The target is the H/ACA RNA-protein complex protein Gar1 from Methanosarcinales.

Target sequence: MKRLGTVLHVIHNGILIVRCEGRMKGTWLNSVVLSEELIRLGRVVDIFGPVSRPYCSIKPFKGSKPRIHKLKDRMVYIK

Starting antibody Fv, with heavy (HC) and light (LC) chains each numbered sequentially: VH: QVQLVQSGAEVKKPGASVKVSCKASGYTSIYYQMHWVRQAPGQGLEWMGWIYFAVGDANYAQKFQGRVTMTRDTSISTAYMELSRLRSDDTAVYYCARSELDDDDGSFGYMEYWGQGTLVTVSS VL: DIQMTQSPSSLSASVGDRVTITCRASQSISNRFNWYQQKPGKAPKLLIYAVSNLQSGVPSRFSGSGSGTDFTLTISSLQPEDFATYYCQQRHYSVVTFGQGTKVEIK

Predicted structure:
Amino acid sequence: MKRLGTVLHVIHNGILIVRCEGRMKGTWLNSVVLSEELIRLGRVVDIFGPVSRPYCSIKPFKGSKPRIHKLKDRMVYIK
Amino acid sequence: QVQLVQSGAEVKKPGASVKVSCKASGYTSIYYQMHWVRQAPGQGLEWMGWIYFAVGDANYAQKFQGRVTMTRDTSISTAYMELSRLRSDDTAVYYCARSELDDDDGSFGYMEYWGQGTLVTVSS
Amino acid sequence: DIQMTQSPSSLSASVGDRVTITCRASQSISNRFNWYQQKPGKAPKLLIYAVSNLQSGVPSRFSGSGSGTDFTLTISSLQPEDFATYYCQQRHYSVVTFGQGTKVEIK
């Protein structure tokens, strides 16, 4: 498991904005994102921001929506 | 509905700086990129950079690196672009334009809302 | 940076004509590709986003297609209000570029 970054915002439509650790990697796109509890949260649908410290947009899976509003400030992961 | 209202036209001498403001009204979302795009008379659109309004991080086009600064003030829903060391070829209309981050499929980088433009004239 | 080259730079056409504008990227890009219309003295207006999706309020005579390096805007039957300059635009991670524009003039 690799650290992706910390959840900064959960937008009103459920999109999670993550401040990613480390430099932007195109391989993050479409990766499955996991919680600290290893629950599948969603997929990376966008990468934007500075190359050295980018942001990722995460679209949650249908079953994850009840949990996402508690994820602010929590670390999320990718395989 | 979002409206972007920019500050008024400016006349500057070479070597000066200009700071253009762009105030957003309507929906109160802060989760967007504010772009700055300029257009010299009779010329095409030239992207200068963007700022992530919620955080204040900016990314600049290489051509403007070192001369442009983009900032914002969330308390008044206003973004700013400052261009320093002005030259006559900086004469242009400067637009602010906004890309939302709340699309289900991620941001496609399209600029849905545009300000009215600010003419900056640089003449000796 | 990725360069976007539009063809043609300008064209003259009559009302009712089919108009095709192309945009070529200097390297392969994703579907983060958009088209704008600009009339004199006005800000640009979004027409098509993500290659082929019409923005709300845009007439169905406008369509977009393409992938990789080659993208096309088509106006199936040109109307008087369509005489304008058209720009393609892409976003590649953190960087945005516009094409140089295509001016569509009345014949």

All structures and binding effects described here come from computer prediction, not from experiments.

The first candidate is HC Y52->H, at a tyrosine that hydrogen-bonds to Gar1 H9 and packs against Gar1 F48 and Y55. It comes out far behind the starting design in the prediction. No reliable pose emerges, so the new contacts are unknown, but a smaller, more polar ring may cover this aromatic patch poorly.

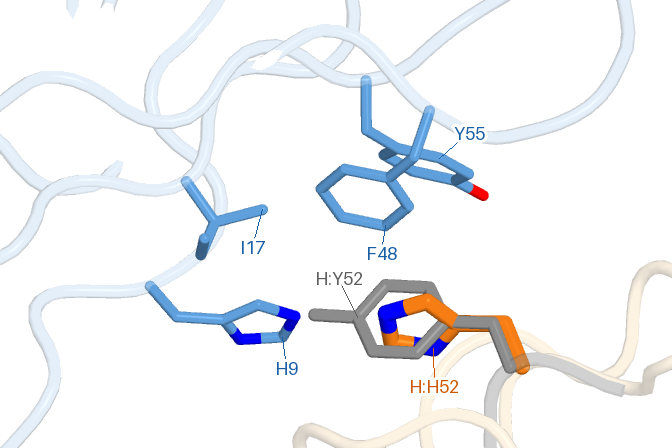
HC Y52->H, overlaid on the earlier pose near Gar1 H9, F48 and Y55, with the old side chain gray, the new one orange and target residues blue. Dashes in these pictures mark polar contacts in a single prediction; the text counts only contacts that most of the models share.

HC D103->T replaces a CDR-H3 aspartate that only grazes Gar1 N13 and I15. The result is a predicted gain, and this becomes the working design. The threonine makes no consistent contact with the target, so contacts do not explain the improvement. Removing a charge from an acidic loop may help.

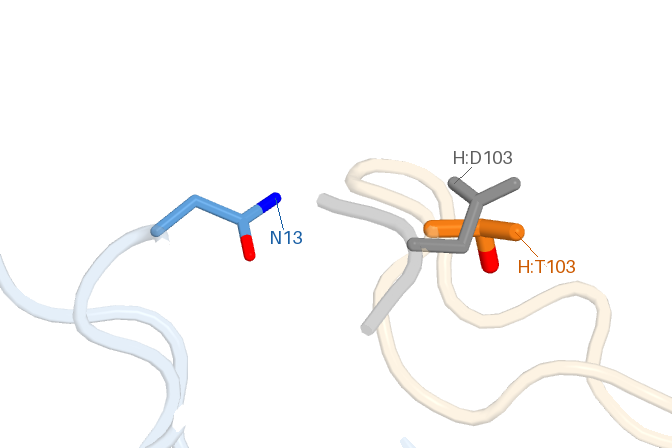
HC D103->T beside Gar1 N13.

HC Y31->N changes a CDR-H1 ring that rests on Gar1 H9 and I11. This candidate falls behind in the prediction. Asparagine still touches I11 and adds a hydrogen bond to H9, which apparently cannot make up for the broad surface of a ring.

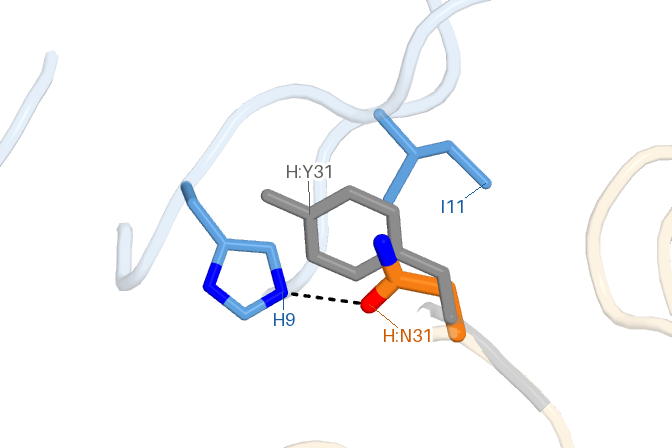
HC Y31->N with Gar1 H9 and I11.

The next candidate combines HC D57->Q, L101->F and F108->A. D57 forms a salt bridge with Gar1 R53 and a hydrogen bond to Gar1 Y55, while L101 lies against Gar1 F48 and F108 against Gar1 D46. The predicted loss is large. HC F101 reaches Gar1 I11, I17 and F48, and HC A108 bonds to D46 through its backbone, but HC Q57 merely packs on Gar1 P50 and Y55. Losing the salt bridge or the ring at 108 could be costly, though the edits cannot be separated.

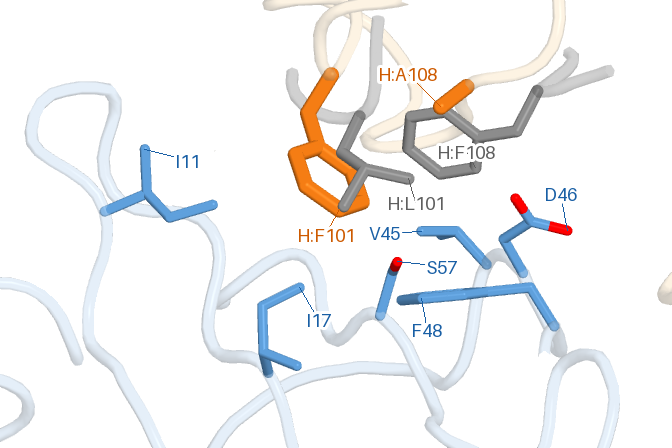
HC L101->F and F108->A among Gar1 I11, I17, D46 and F48.

HC V55->P alters a CDR-H2 residue that leans on Gar1 Y55. It brings a predicted loss. Proline keeps that contact, so the cause may lie in the constraint it places on the loop's backbone.

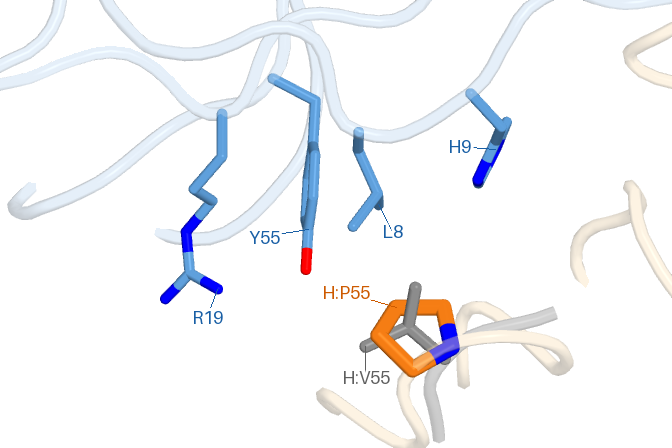
HC V55->P near Gar1 L8, H9, R19 and Y55.

In CDR-L3, LC Y93->L replaces a ring lying against Gar1 M24, G26 and I47. The candidate comes out ahead in the prediction and becomes the working design. Leucine covers the same residues, suggesting that this nonpolar patch needs neither a ring nor a hydroxyl. Heavy-chain contacts shift too: N59 meets Gar1 P50, L101 moves from Gar1 F48 to I11, and the G106 backbone bonds to Gar1 S57. The benefit may therefore be partly indirect.

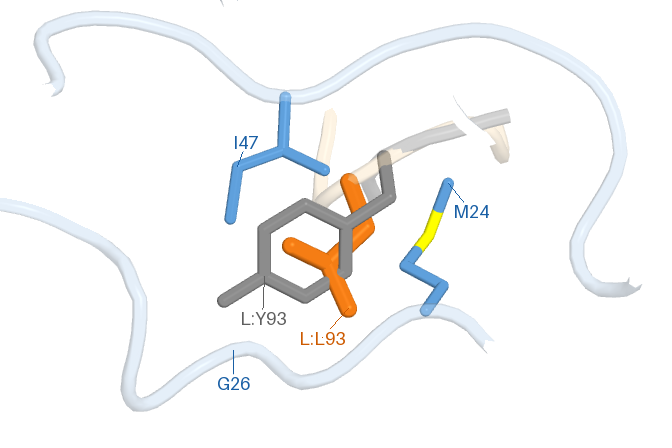
LC Y93->L against Gar1 M24, G26 and I47.

HC Y31->F removes the hydroxyl from the ring on Gar1 H9 and I11. The prediction is essentially level, and the working design keeps tyrosine. Phenylalanine makes the same contacts. Together with the asparagine result, this points to the ring as the useful part.

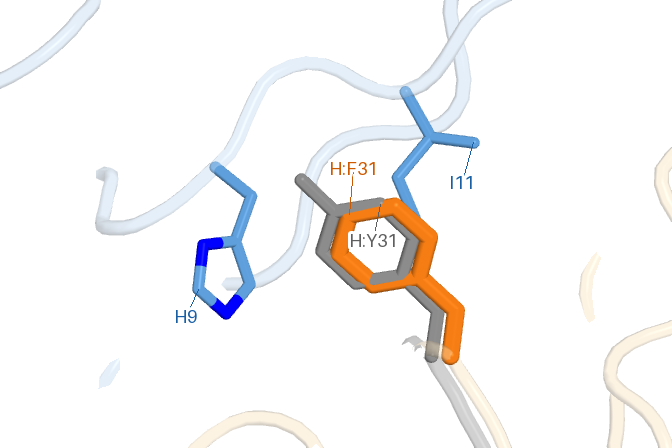
HC Y31->F with Gar1 H9 and I11.

HC V55->E puts a charge in place of the valine touching Gar1 Y55. This one lands far behind in the prediction. Glutamate packs against Gar1 L8 and Y55 and forms a salt bridge with Gar1 R19, but HC N59 leaves Gar1 P50, and the backbone bonds from HC G106 to Gar1 S57 and HC F108 to Gar1 D46 disappear. With these neighbors, fitting the glutamate seems to disturb the rest of the interface.

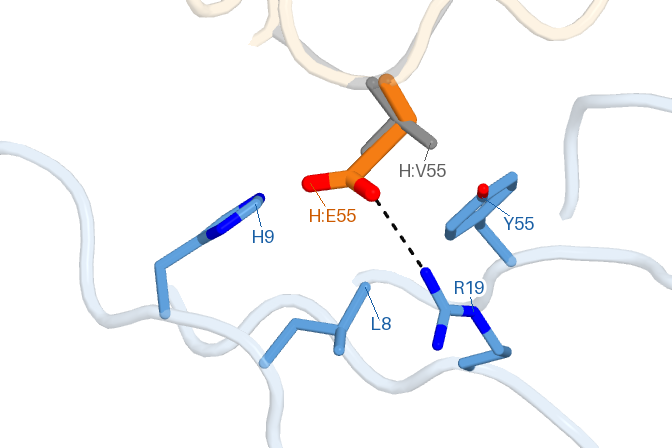
HC V55->E among Gar1 L8, H9, R19 and Y55.

Now HC Q33->L, Y52->F and V55->E are made together. Q33 barely reaches Gar1 F48, Y52 packs on Gar1 H9 and F48 and hydrogen-bonds to H9, and V55 rests on Gar1 Y55. The combination yields a predicted gain, and all three edits enter the working design. HC L33 packs against F48, and HC F52 against Gar1 I17, F48 and Y55. HC E55 again contacts Gar1 L8, Y55 and R19, and now hydrogen-bonds to H9, as does HC Y31.

Since glutamate alone gives a large predicted loss, its value depends on one or both accompanying edits. Plausibly, removing the hydroxyl at 52 frees H9 for the glutamate, while leucine and phenylalanine suit the nonpolar surface around F48.

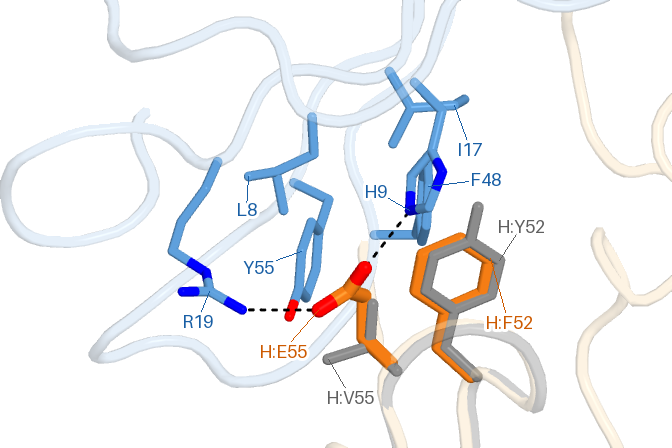
HC V55->E and Y52->F with Gar1 H9, I17, R19, F48 and Y55.

HC T103->V edits a residue whose backbone now hydrogen-bonds to Gar1 N13. There is no appreciable predicted change, so threonine stays. Valine has a similar shape and preserves the bond, which needs no side-chain hydroxyl.

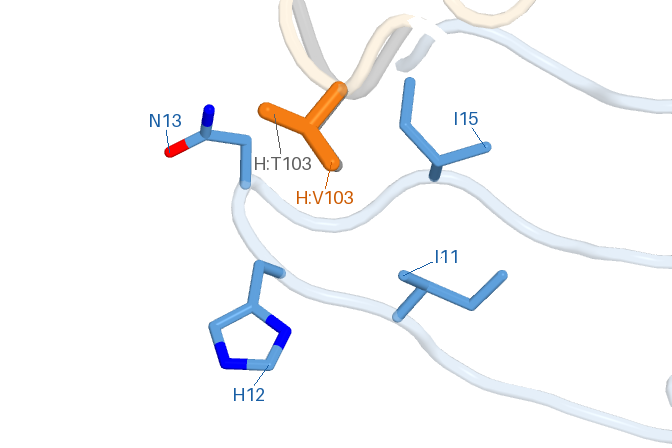
HC T103->V near Gar1 H12, N13 and I15.

Another candidate joins HC D57->M, T103->R and S107->G. D57 pairs with Gar1 R53, bonds to Gar1 Y55 and packs on Y55 and P50. T103 bonds to Gar1 N13, and S107 touches Gar1 D46. The prediction puts it behind the working design. Methionine retains only the packing, arginine just brushes Gar1 I15, and glycine has no lasting contact. The lost polar interactions at 57 are again a possible cause, but all three positions give something up.

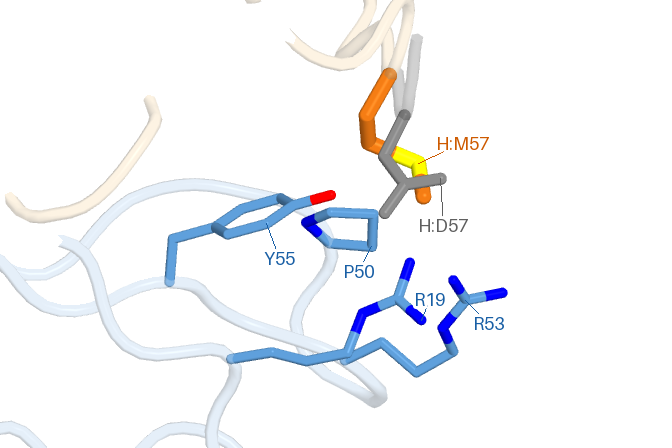
HC D57->M beside Gar1 P50, R53 and Y55.

HC D105->Y replaces an aspartate in marginal contact with Gar1 V45 and K59. A predicted loss follows. The tyrosine finds no steady partner, and nearby contacts rearrange, with HC D102 taking over the backbone bond to Gar1 N13 from HC T103. The aspartate may support the loop's shape or offer a loose attraction to K59.

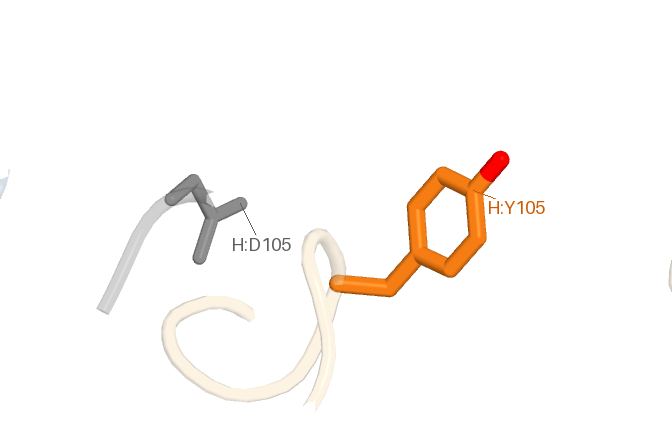
HC D105->Y, with the earlier binder overlaid on the new pose and no target residue near enough to draw.

HC Y31->D, HC G106->S and LC L93->E arrive together. Y31 packs on Gar1 H9 and I11 and bonds to H9, the G106 backbone bonds to Gar1 S57, and L93 covers Gar1 M24, G26 and I47. The candidate trails far behind in the prediction. HC D31 keeps the tyrosine's partners, but HC S106 loses its hold and LC E93 touches only M24. A charge on a nonpolar patch, a lost ring and a less flexible loop could each contribute.

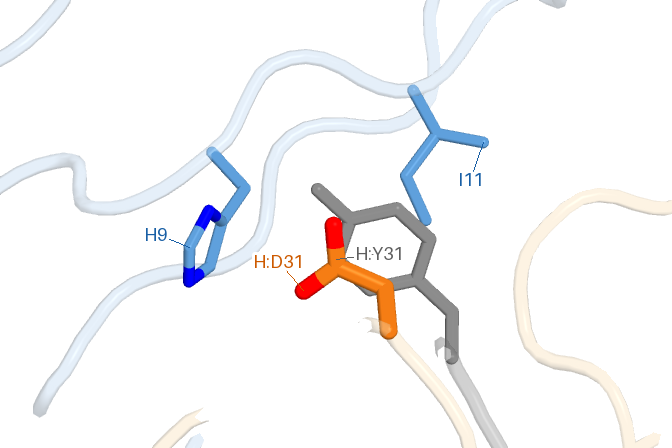
HC Y31->D with Gar1 H9 and I11.

LC L93->F puts a ring in place of the leucine on Gar1 M24, G26 and I47. The two designs are about even in the prediction, and leucine is retained. Phenylalanine covers the same patch, so either hydrophobic shape seems to serve. The salt bridge from HC D57 to Gar1 R53 vanishes without evident cost, which cautions against blaming earlier losses on that bridge alone.

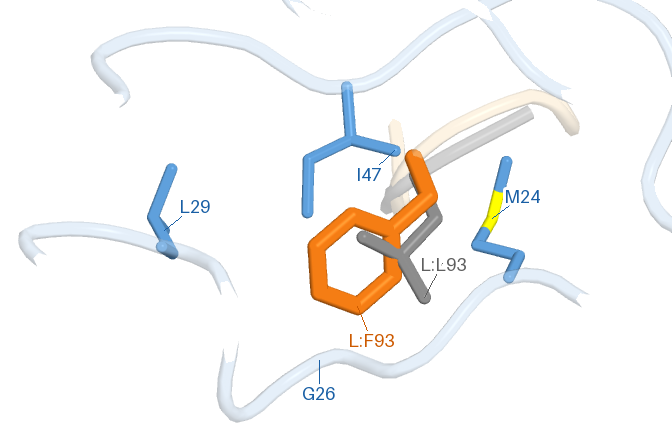
LC L93->F against Gar1 M24, G26 and I47.

HC A58->I, HC T103->N and LC L93->A are tried as a set. A58 skims Gar1 P50, T103 bonds through its backbone to Gar1 N13, and L93 packs on Gar1 M24, G26 and I47. The outcome is a predicted loss. Both heavy-chain replacements keep the old contacts, whereas alanine hardly reaches M24 and I47. Reduced packing there is a reasonable but unisolated explanation, as HC D57 also loses its salt bridge and HC N59 its contact with P50.

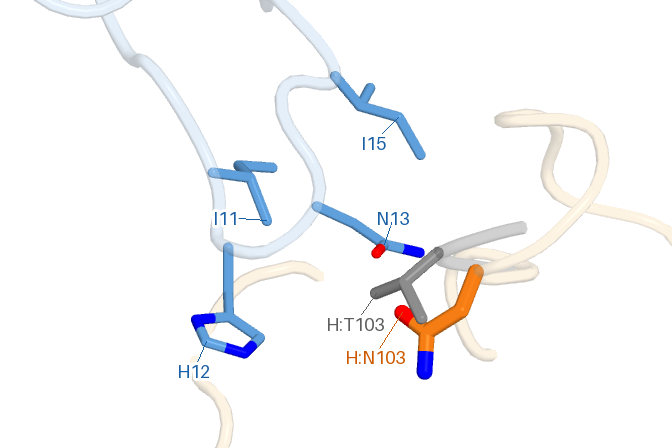
HC T103->N near Gar1 H12, N13 and I15.

The best design overall carries HC Q33->L, Y52->F, V55->E and D103->T, plus LC Y93->L. It is far ahead of the start in the prediction, with a confidently modelled interface.

Final sequence: VH: QVQLVQSGAEVKKPGASVKVSCKASGYTSIYYLMHWVRQAPGQGLEWMGWIFFAEGDANYAQKFQGRVTMTRDTSISTAYMELSRLRSDDTAVYYCARSELDTDDGSFGYMEYWGQGTLVTVSS VL: DIQMTQSPSSLSASVGDRVTITCRASQSISNRFNWYQQKPGKAPKLLIYAVSNLQSGVPSRFSGSGSGTDFTLTISSLQPEDFATYYCQQRHLSVVTFGQGTKVEIK

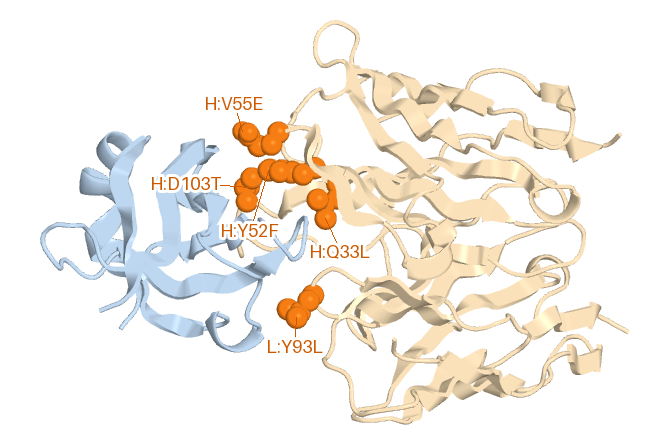
The final complex, with Gar1 pale blue, the binder pale orange and the changed side chains as orange spheres.

The predictions favor nonpolar cover for Gar1's hydrophobic surfaces: an aromatic ring at HC 31 over H9 and I11, HC L33 and F52 around F48, and leucine or phenylalanine at LC 93 over M24, G26 and I47. They favor acidic HC residues facing Gar1 R19 and R53, with E55 helpful only in the company of the edits at 33 and 52. LC R32 and R91 pair with Gar1 D46 in the model, though neither is varied.

CDR-H3 binds largely through its backbone in the model, and does well with threonine or valine at 103 while keeping D105, G106 and F108. The predictions disfavor histidine at HC 52, proline or an unaccompanied glutamate at HC 55, a small polar residue at HC 31 and tyrosine at HC 105. Less certainly, since the evidence comes from combined edits, they also argue against replacing HC D57 or putting a tiny or charged side chain at LC 93.